# Reading a strand-and-helix minibinder against TSR2, one residue at a time

The target is the pre-rRNA-processing protein TSR2 homolog from Pentapetalae, shown here as a sequence that may be just one domain of the protein.

Target sequence: MEPINVEKSRHGCLEQGISAVLSRWNGLEMAVQNQWGGRDSTRKAQQLSADILSWFSQSKAPPYVEDLENLLHERMLLSFNTDIEDGSIEEISNLNLECGRTIDDCT

The binder is a 74-residue minibinder, and this is its starting sequence: GKHLKPIIRKEYNSNGNPILVVILVVVDDDDGSETPIPVLLLPLNDDDVDEEAKERFFRKLRYRTRKIEEEIKQ

Here is the predicted structure of the unmutated complex.
């Protein structure tokens, strides 16, 4: 097992976890299905997953949940014109942080 | 011009059960004035996931979104 291969496996596992969390987000699902981000809504949702993954790569340890909450709020508002006021930004942020802390099943 | 701004809120009915509320707001690009369109409600009560109710809600929401976007572009 090469260290580079382990790092790629952990990176892919985190990416899959982030995608799974976002797939459970009713607000994002609504925005994509109704094209509230325009014709590129599906691509923008994929980009959001990539943005969260990139955020984990750039964050200090331990990452601050408030930074992820701000990221999600900005993306929903600016990319999807959607104002999320149902408490789900906090829930989704916490679930993504759990992914970053726990990569047991993929390592 | 004008654009659509969906707002997603959680409200509670008289029994204390949560309701998901989606408000489709039309925003005037020139002065920022907001015109709310009638809301769509999805009750979130009980432990069971009612996928049929969620599916019906999403269909209604898609229809409303498309109608508003067409009117804005006219």

Every structure and every outcome below comes from computation, so a change in binding here is a forecast and not a laboratory measurement.

## The first strand, along the target's acidic edge

The first trial is R9M. R9 sits on the binder's first strand, where its side chain lies against the target's E85 and forms a salt bridge with it. Methionine is similar in length but carries no charge. The change is predicted to destabilize the complex severely, and the parent sequence stays as it was. With M9 in place, the model no longer settles on a trustworthy arrangement of the two proteins, so there are no new contacts to interpret. The likely reason is the loss of positive charge opposite an acidic residue.

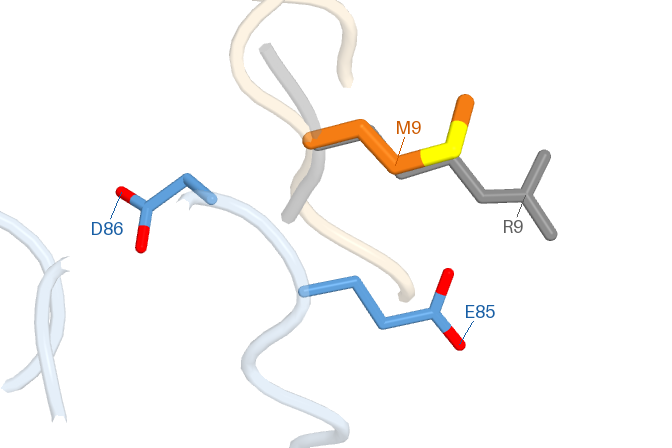
R9M, with the variant laid onto the earlier design's pose: old side chain in gray, new one in orange, and target residues E85 and D86 in blue. In every panel, a dashed line is a polar contact in that particular model; a bond that most other predictions lack is treated as absent in the text.

Next comes I8Y, one position along the same strand. I8 is a busy residue: its side chain packs against the target's M30, T82, I84 and D86, while its backbone hydrogen-bonds with the backbones of D83, E85 and D86. Tyrosine puts a large ring with a polar tip in its place. The predicted effect is strongly negative, and I8 is kept. Again no dependable pose emerges, so the contacts cannot show what fails. One plausible inference is that the ring is too bulky for a space that isoleucine fills.

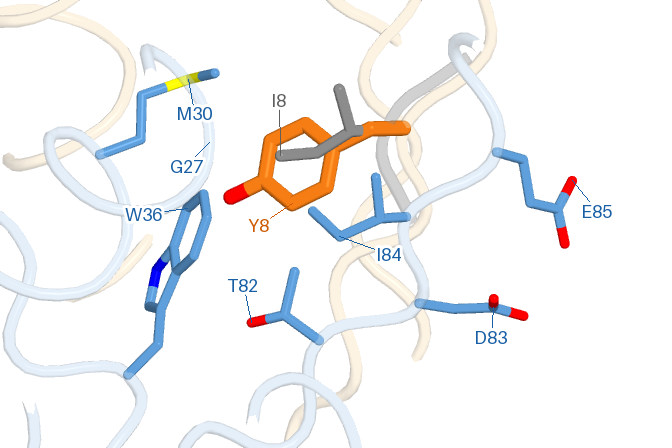
I8Y, with the variant laid onto the earlier design's pose, alongside target residues G27, M30, W36, T82, D83, I84 and E85.

The third trial, P6A, moves to the start of the strand's contact with the target. P6 rests on the target's W36 and T82, and its backbone pairs with that of D83. Alanine is smaller and lacks proline's ring. The modelled interaction gets stronger, and A6 is carried forward into a new parent sequence. A6 still packs on W36, and its backbone now hydrogen-bonds with both N81 and D83. The price is the packing on T82, along with a contact between the neighboring I7 and D83. Proline's ring restricts its backbone, so alanine may simply be freer to join the strand pairing.

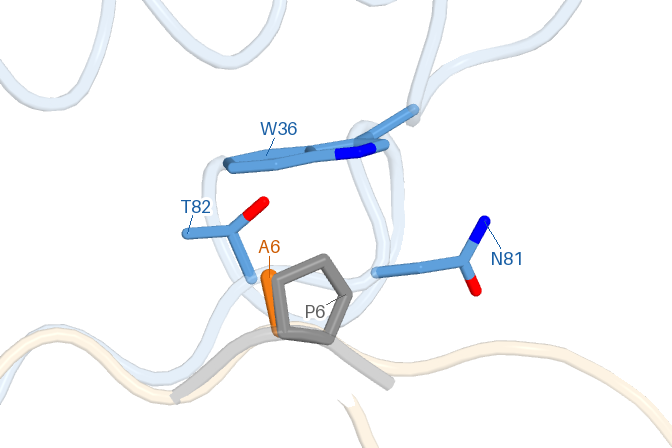
P6A, with target residues W36, N81 and T82 drawn.

I7A follows, right beside the new alanine. In the current parent, I7 lays its greasy side chain against the target's E85, presumably against the carbon part of that residue. Alanine cuts the side chain down to a single carbon. This variant is a poorer predicted binder, so I7 remains. A7 loses the packing on E85 and makes only a glancing contact with D83. The simplest inference is that alanine is too short to cover this stretch of the target.

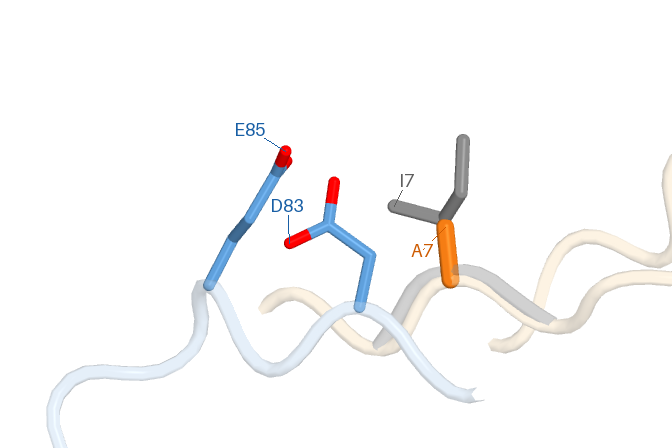
I7A, with target residues D83 and E85 drawn.

I7V tests a gentler cut at the same position. The old residue is the same I7 packed on E85, and valine is one carbon smaller while keeping the branched, water-avoiding shape. Predicted binding is essentially level with the parent sequence, which is not replaced. V7 packs on E85 just as isoleucine does. Set beside the alanine result, this suggests that a medium-sized aliphatic side chain is enough here.

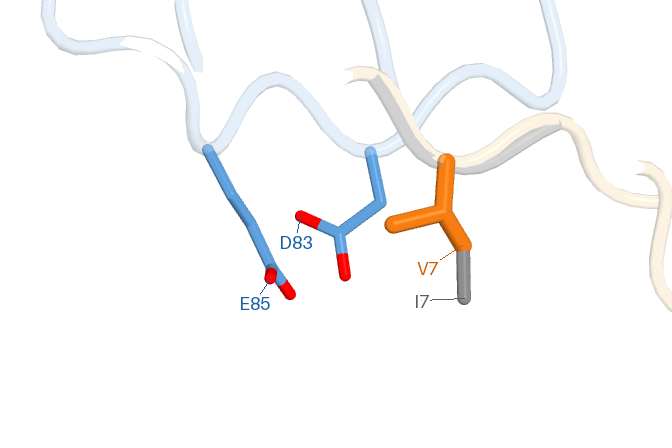
I7V, with target residues D83 and E85 drawn.

R9Y returns to the arginine that forms a salt bridge with the target's E85. Tyrosine offers size and an aromatic ring but no positive charge. The complex is predicted to be far less stable, and R9 stays. Y9 has only light contact with N34 and W36, away from the acidic residue its predecessor engaged. The disturbance spreads: I7 loses E85, I8 loses I84, and L20 on the second strand loses D86. As with methionine, the missing positive charge is the likeliest cause.

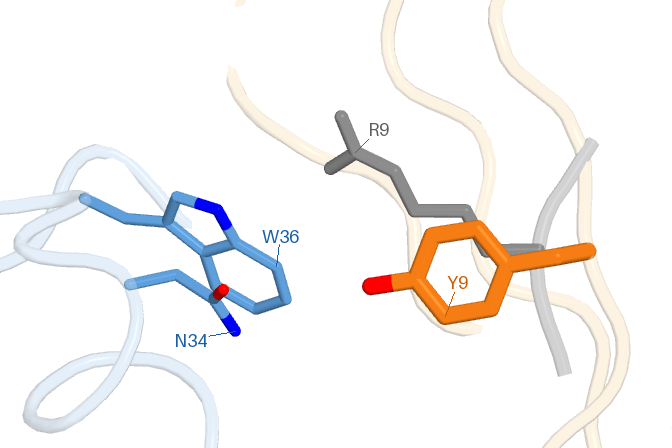
R9Y, with the old binder laid onto the new pose and target residues N34 and W36 drawn.

## The helix face, with one look back at the strand

L61V shifts attention to the binder's helix. L61 packs on three target residues, M30, N34 and W36, and valine has a shorter side chain. The prediction hardly moves, and the parent sequence keeps its leucine. V61 touches only W36, and L20 on the second strand also loses its packing on M30 and D86. On paper that is a good deal of lost contact for no predicted penalty, and the contacts do not explain why.

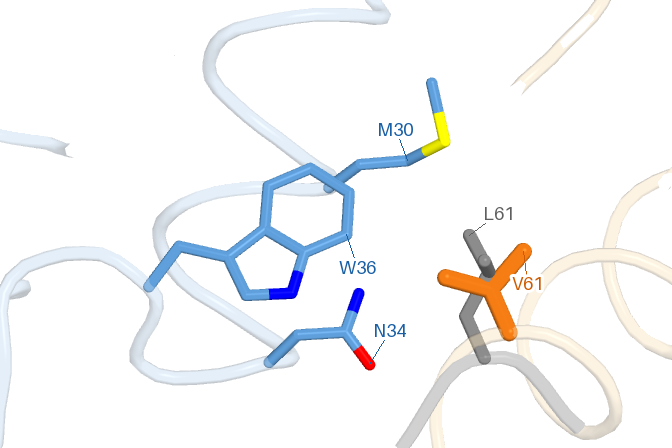
L61V, with target residues M30, N34 and W36 drawn.

T65N lies one helical turn further on. T65 makes a single notable interaction, a hydrogen bond to the target's W36. Asparagine is also polar, but it is a little longer and ends in an amide. This version is a better predicted binder, and N65 joins A6 in the parent sequence. N65 keeps the bond to W36, packs on N34, and adds a side-chain hydrogen bond to the backbone of N34. Other contacts shuffle: I7 regains D83, F58 gains N26 and R62 bonds to Q33, while L20 loses M30, F58 loses Q33 and K54 loses its salt bridge with E29. The extra polar reach of the amide is a reasonable explanation for the gain.

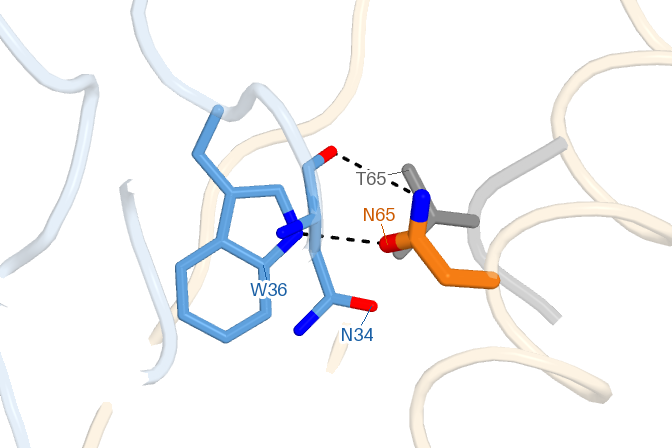
T65N, with target residues N34 and W36 drawn.

K10R goes back to the first strand. K10 packs on the target's acidic D86, and arginine keeps the positive charge while offering a broader, flatter head. There is no meaningful predicted difference, and K10 is retained. R10 still packs on D86 and its side chain adds a hydrogen bond to that residue's backbone, while I8 gives up its contact with M30. Since both residues bring a positive charge to an acidic neighbor, a similar result is unsurprising.

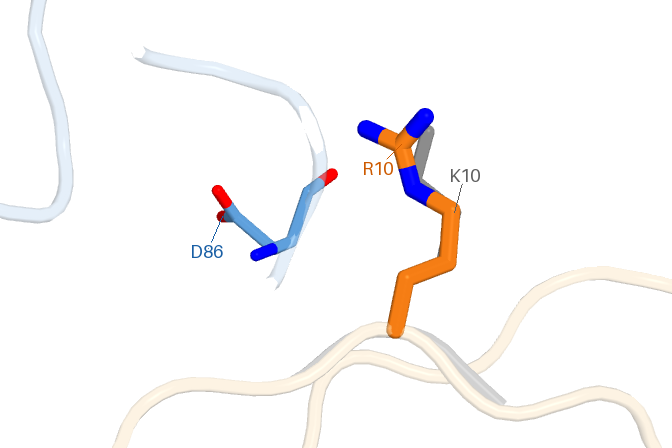
K10R, with target residue D86 drawn.

N65S revisits the helix position that now holds asparagine, with its bonds to W36 and to the backbone of N34. Serine is polar too, but shorter. The modelled interaction gets weaker, and N65 stays. S65 still packs on N34 and bonds to W36, but the bond to the backbone of N34 is gone. Elsewhere the picture is mixed. L20 recovers M30, K54 recovers its salt bridge with E29 and F58 recovers Q33, whereas I7 loses D83, R9 loses its packing on E85 and F58 loses N26. Serine and threonine both lack the N34 backbone bond and both fall behind asparagine, which hints that this bond matters.

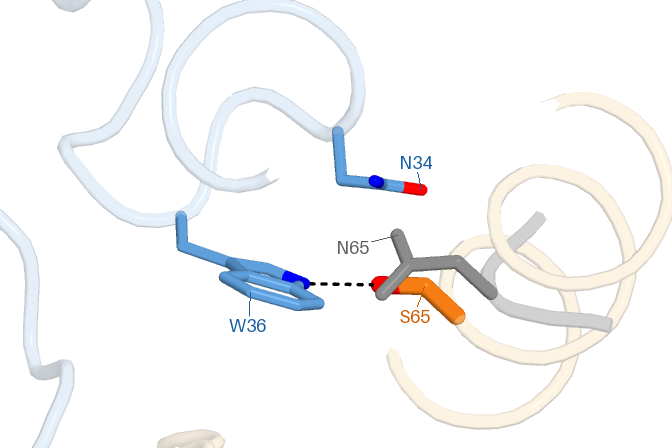
N65S, with target residues N34 and W36 drawn.

F58I, two turns back along the helix, replaces an aromatic ring that packs on the target's N26, E29 and M30. Isoleucine is still hydrophobic, but smaller and not aromatic. The outcome is a predicted loss, and F58 is kept. I58 packs on M30 and Q33 only. Several neighbors gain contacts: V22 reaches W36, K54 forms a salt bridge with E29, and the backbone of R62 bonds to N34. Against that, L61 loses M30 and N65 loses its packing on N34. The smaller side chain probably covers less of the target's helical surface than the ring does.

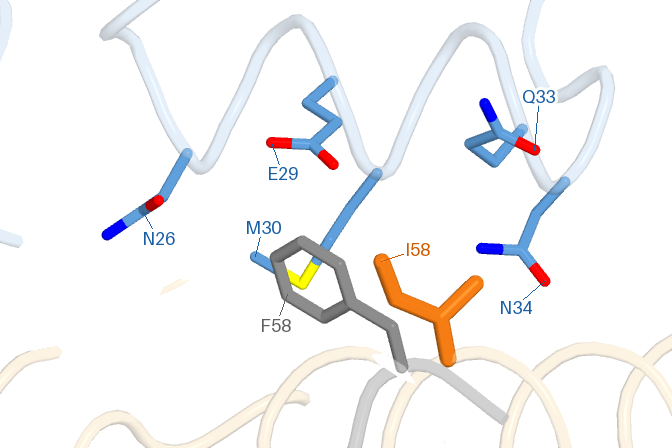
F58I, with target residues N26, E29, M30, Q33 and N34 drawn.

## The strand's outer end and a distant loop

K5I sits at the outer end of the first strand, where K5 only grazes the target's N81. Isoleucine trades a long charged chain for a compact greasy one. Predicted binding stays about where it was, and K5 remains in the parent sequence. I5 packs more firmly on N81 and A6 picks up T82, but I7 loses D83 and L61 loses N34. These small gains and losses may roughly cancel.

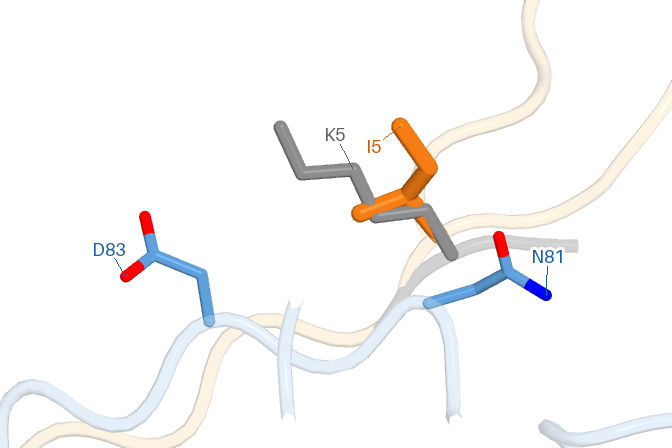
K5I, with target residues N81 and D83 drawn.

R9K asks a narrower question about the residue that packs on E85 and forms a salt bridge with it. Lysine keeps the positive charge on a different head group. The two versions are predicted to bind about equally well, and R9 is kept. K9 still packs on E85, although the model no longer shows a salt bridge. Positive charge is what lysine shares with arginine, and what methionine and tyrosine lack, so it is the best candidate for what this position needs.

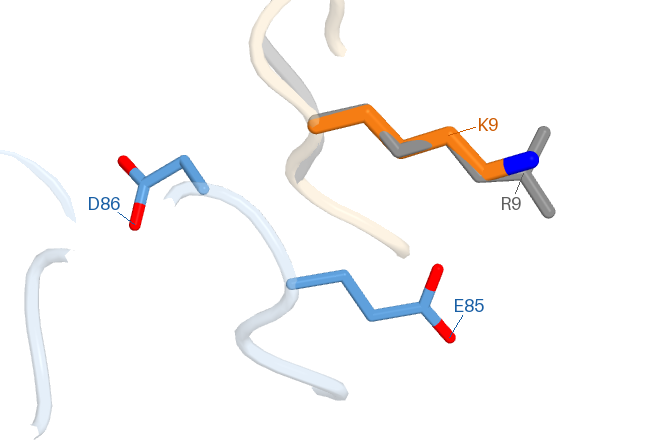
R9K, with target residues E85 and D86 drawn.

I37R changes a loop residue that has no steady contact with the target. Arginine replaces a hydrophobic side chain with a long, positively charged one. The predicted effect is positive, and R37 is carried forward with A6 and N65. Yet R37 makes no steady contact either, and the one recorded difference at the interface is the loss of I7's packing on D83. The contacts therefore do not account for the gain. A general attraction between the added charge and an acidic target is possible, but nothing here demonstrates it.

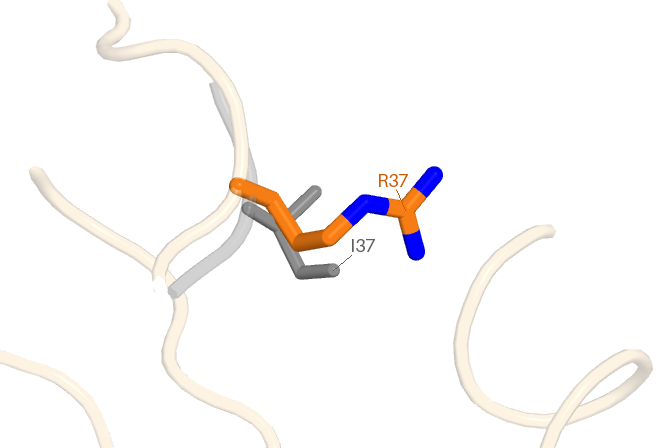
I37R, a loop position with no target residue close enough to be drawn.

## The second strand, then the first again

V22Y probes the binder's second strand, where V22 packs on the target's M30. Tyrosine is much larger and can form hydrogen bonds. It turns out to be a poorer predicted binder, and V22 stays. Y22 does find partners, with a hydrogen bond to N26 and packing on W36, and I7 regains D83. But K54 loses its own hydrogen bond to N26, F58 loses E29 and L61 loses M30. The bulky ring seems to win its contacts at its neighbors' expense.

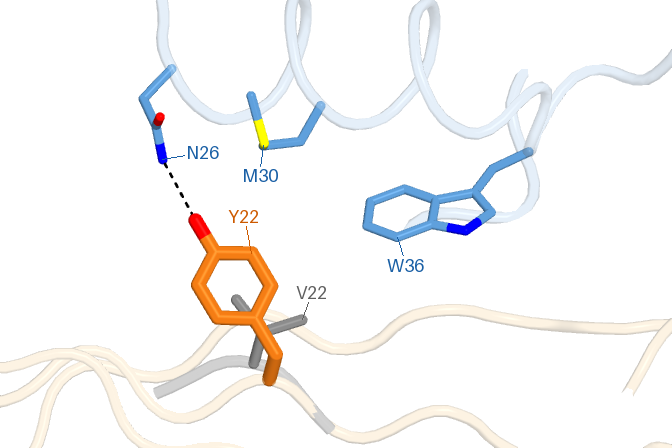
V22Y, with target residues N26, M30 and W36 drawn.

I7E returns to the first strand, where I7 now has only slight contact with the target's D83 and E85. Glutamate swaps a neutral, greasy side chain for a negatively charged one. The complex is predicted to be heavily destabilized, and I7 is retained. E7 has no steady contact with the target, and the whole binder takes up a different pose. Repulsion between like charges is the natural inference, since this side chain would sit near an aspartate and a glutamate.

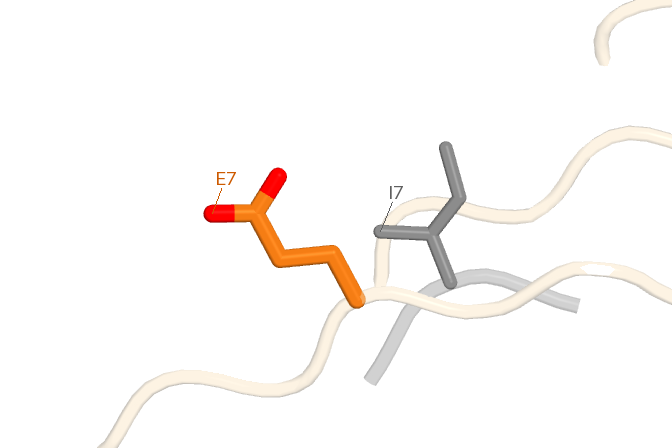
I7E, with the old binder laid onto the new pose and no target residue close enough to be drawn.

K5R goes back to the strand's outer end, where K5 brushes against the target's N81 and D83. Arginine preserves the charge and much of the length. The prediction is effectively unchanged, so the parent sequence stands. R5 brushes the same two residues just as lightly, which fits a like-for-like swap at a loosely engaged position.

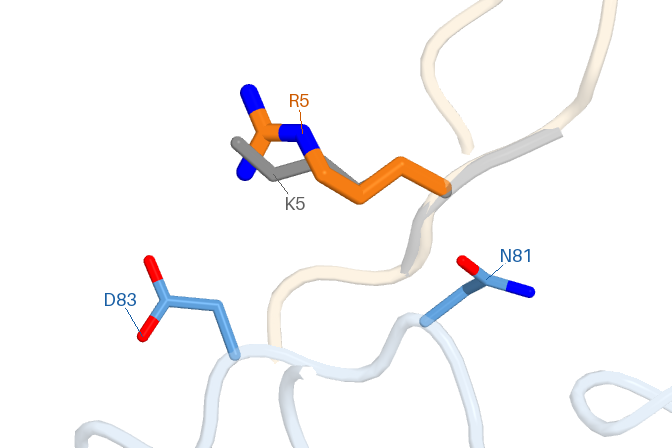
K5R, with target residues N81 and D83 drawn.

The best design overall is therefore the starting sequence with P6A, T65N and I37R, and it is predicted to bind far better than the start: GKHLKAIIRKEYNSNGNPILVVILVVVDDDDGSETPRPVLLLPLNDDDVDEEAKERFFRKLRYRNRKIEEEIKQ

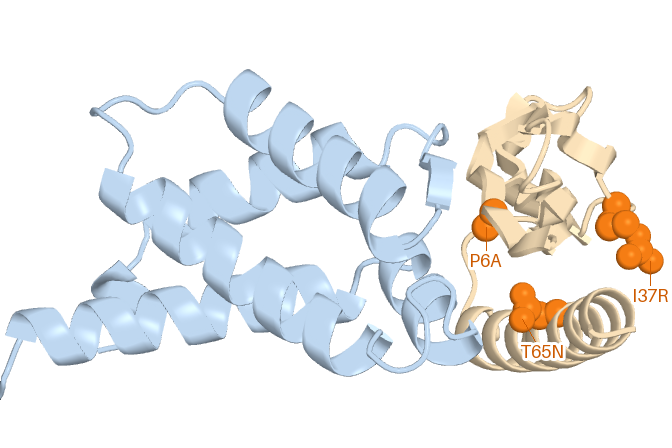
The whole final complex, with the target in pale blue, the binder in pale orange, and the side chains that differ from the start as orange spheres.

## What this target wants from a binder

The predictions favor a first strand that pairs with the target's N81 to D86 stretch and respects its acidity. Position 9 appears to need a positive charge facing E85: arginine and lysine score alike, while methionine and tyrosine fail badly. Position 10 accepts either lysine or arginine beside D86. Position 7 favors a branched aliphatic residue, with isoleucine and valine equivalent, alanine too small and glutamate strongly disfavored. Position 8 favors isoleucine over tyrosine, position 6 favors alanine over proline, and position 5 is forgiving.

On the helix, which meets N26 through W36, position 58 favors phenylalanine over isoleucine, and position 65 favors asparagine over threonine or serine. Position 61 takes leucine or valine. On the second strand, valine at position 22 is preferred to tyrosine. Arginine at position 37 is a predicted improvement without a visible cause, so it is a weaker basis for a general rule.

What to avoid follows from this: negative charge facing the acidic strand, loss of the positive charge at position 9, and bulky aromatic rings at positions 8 and 22. Several of these preferences rest on a single comparison, and all of them remain predictions.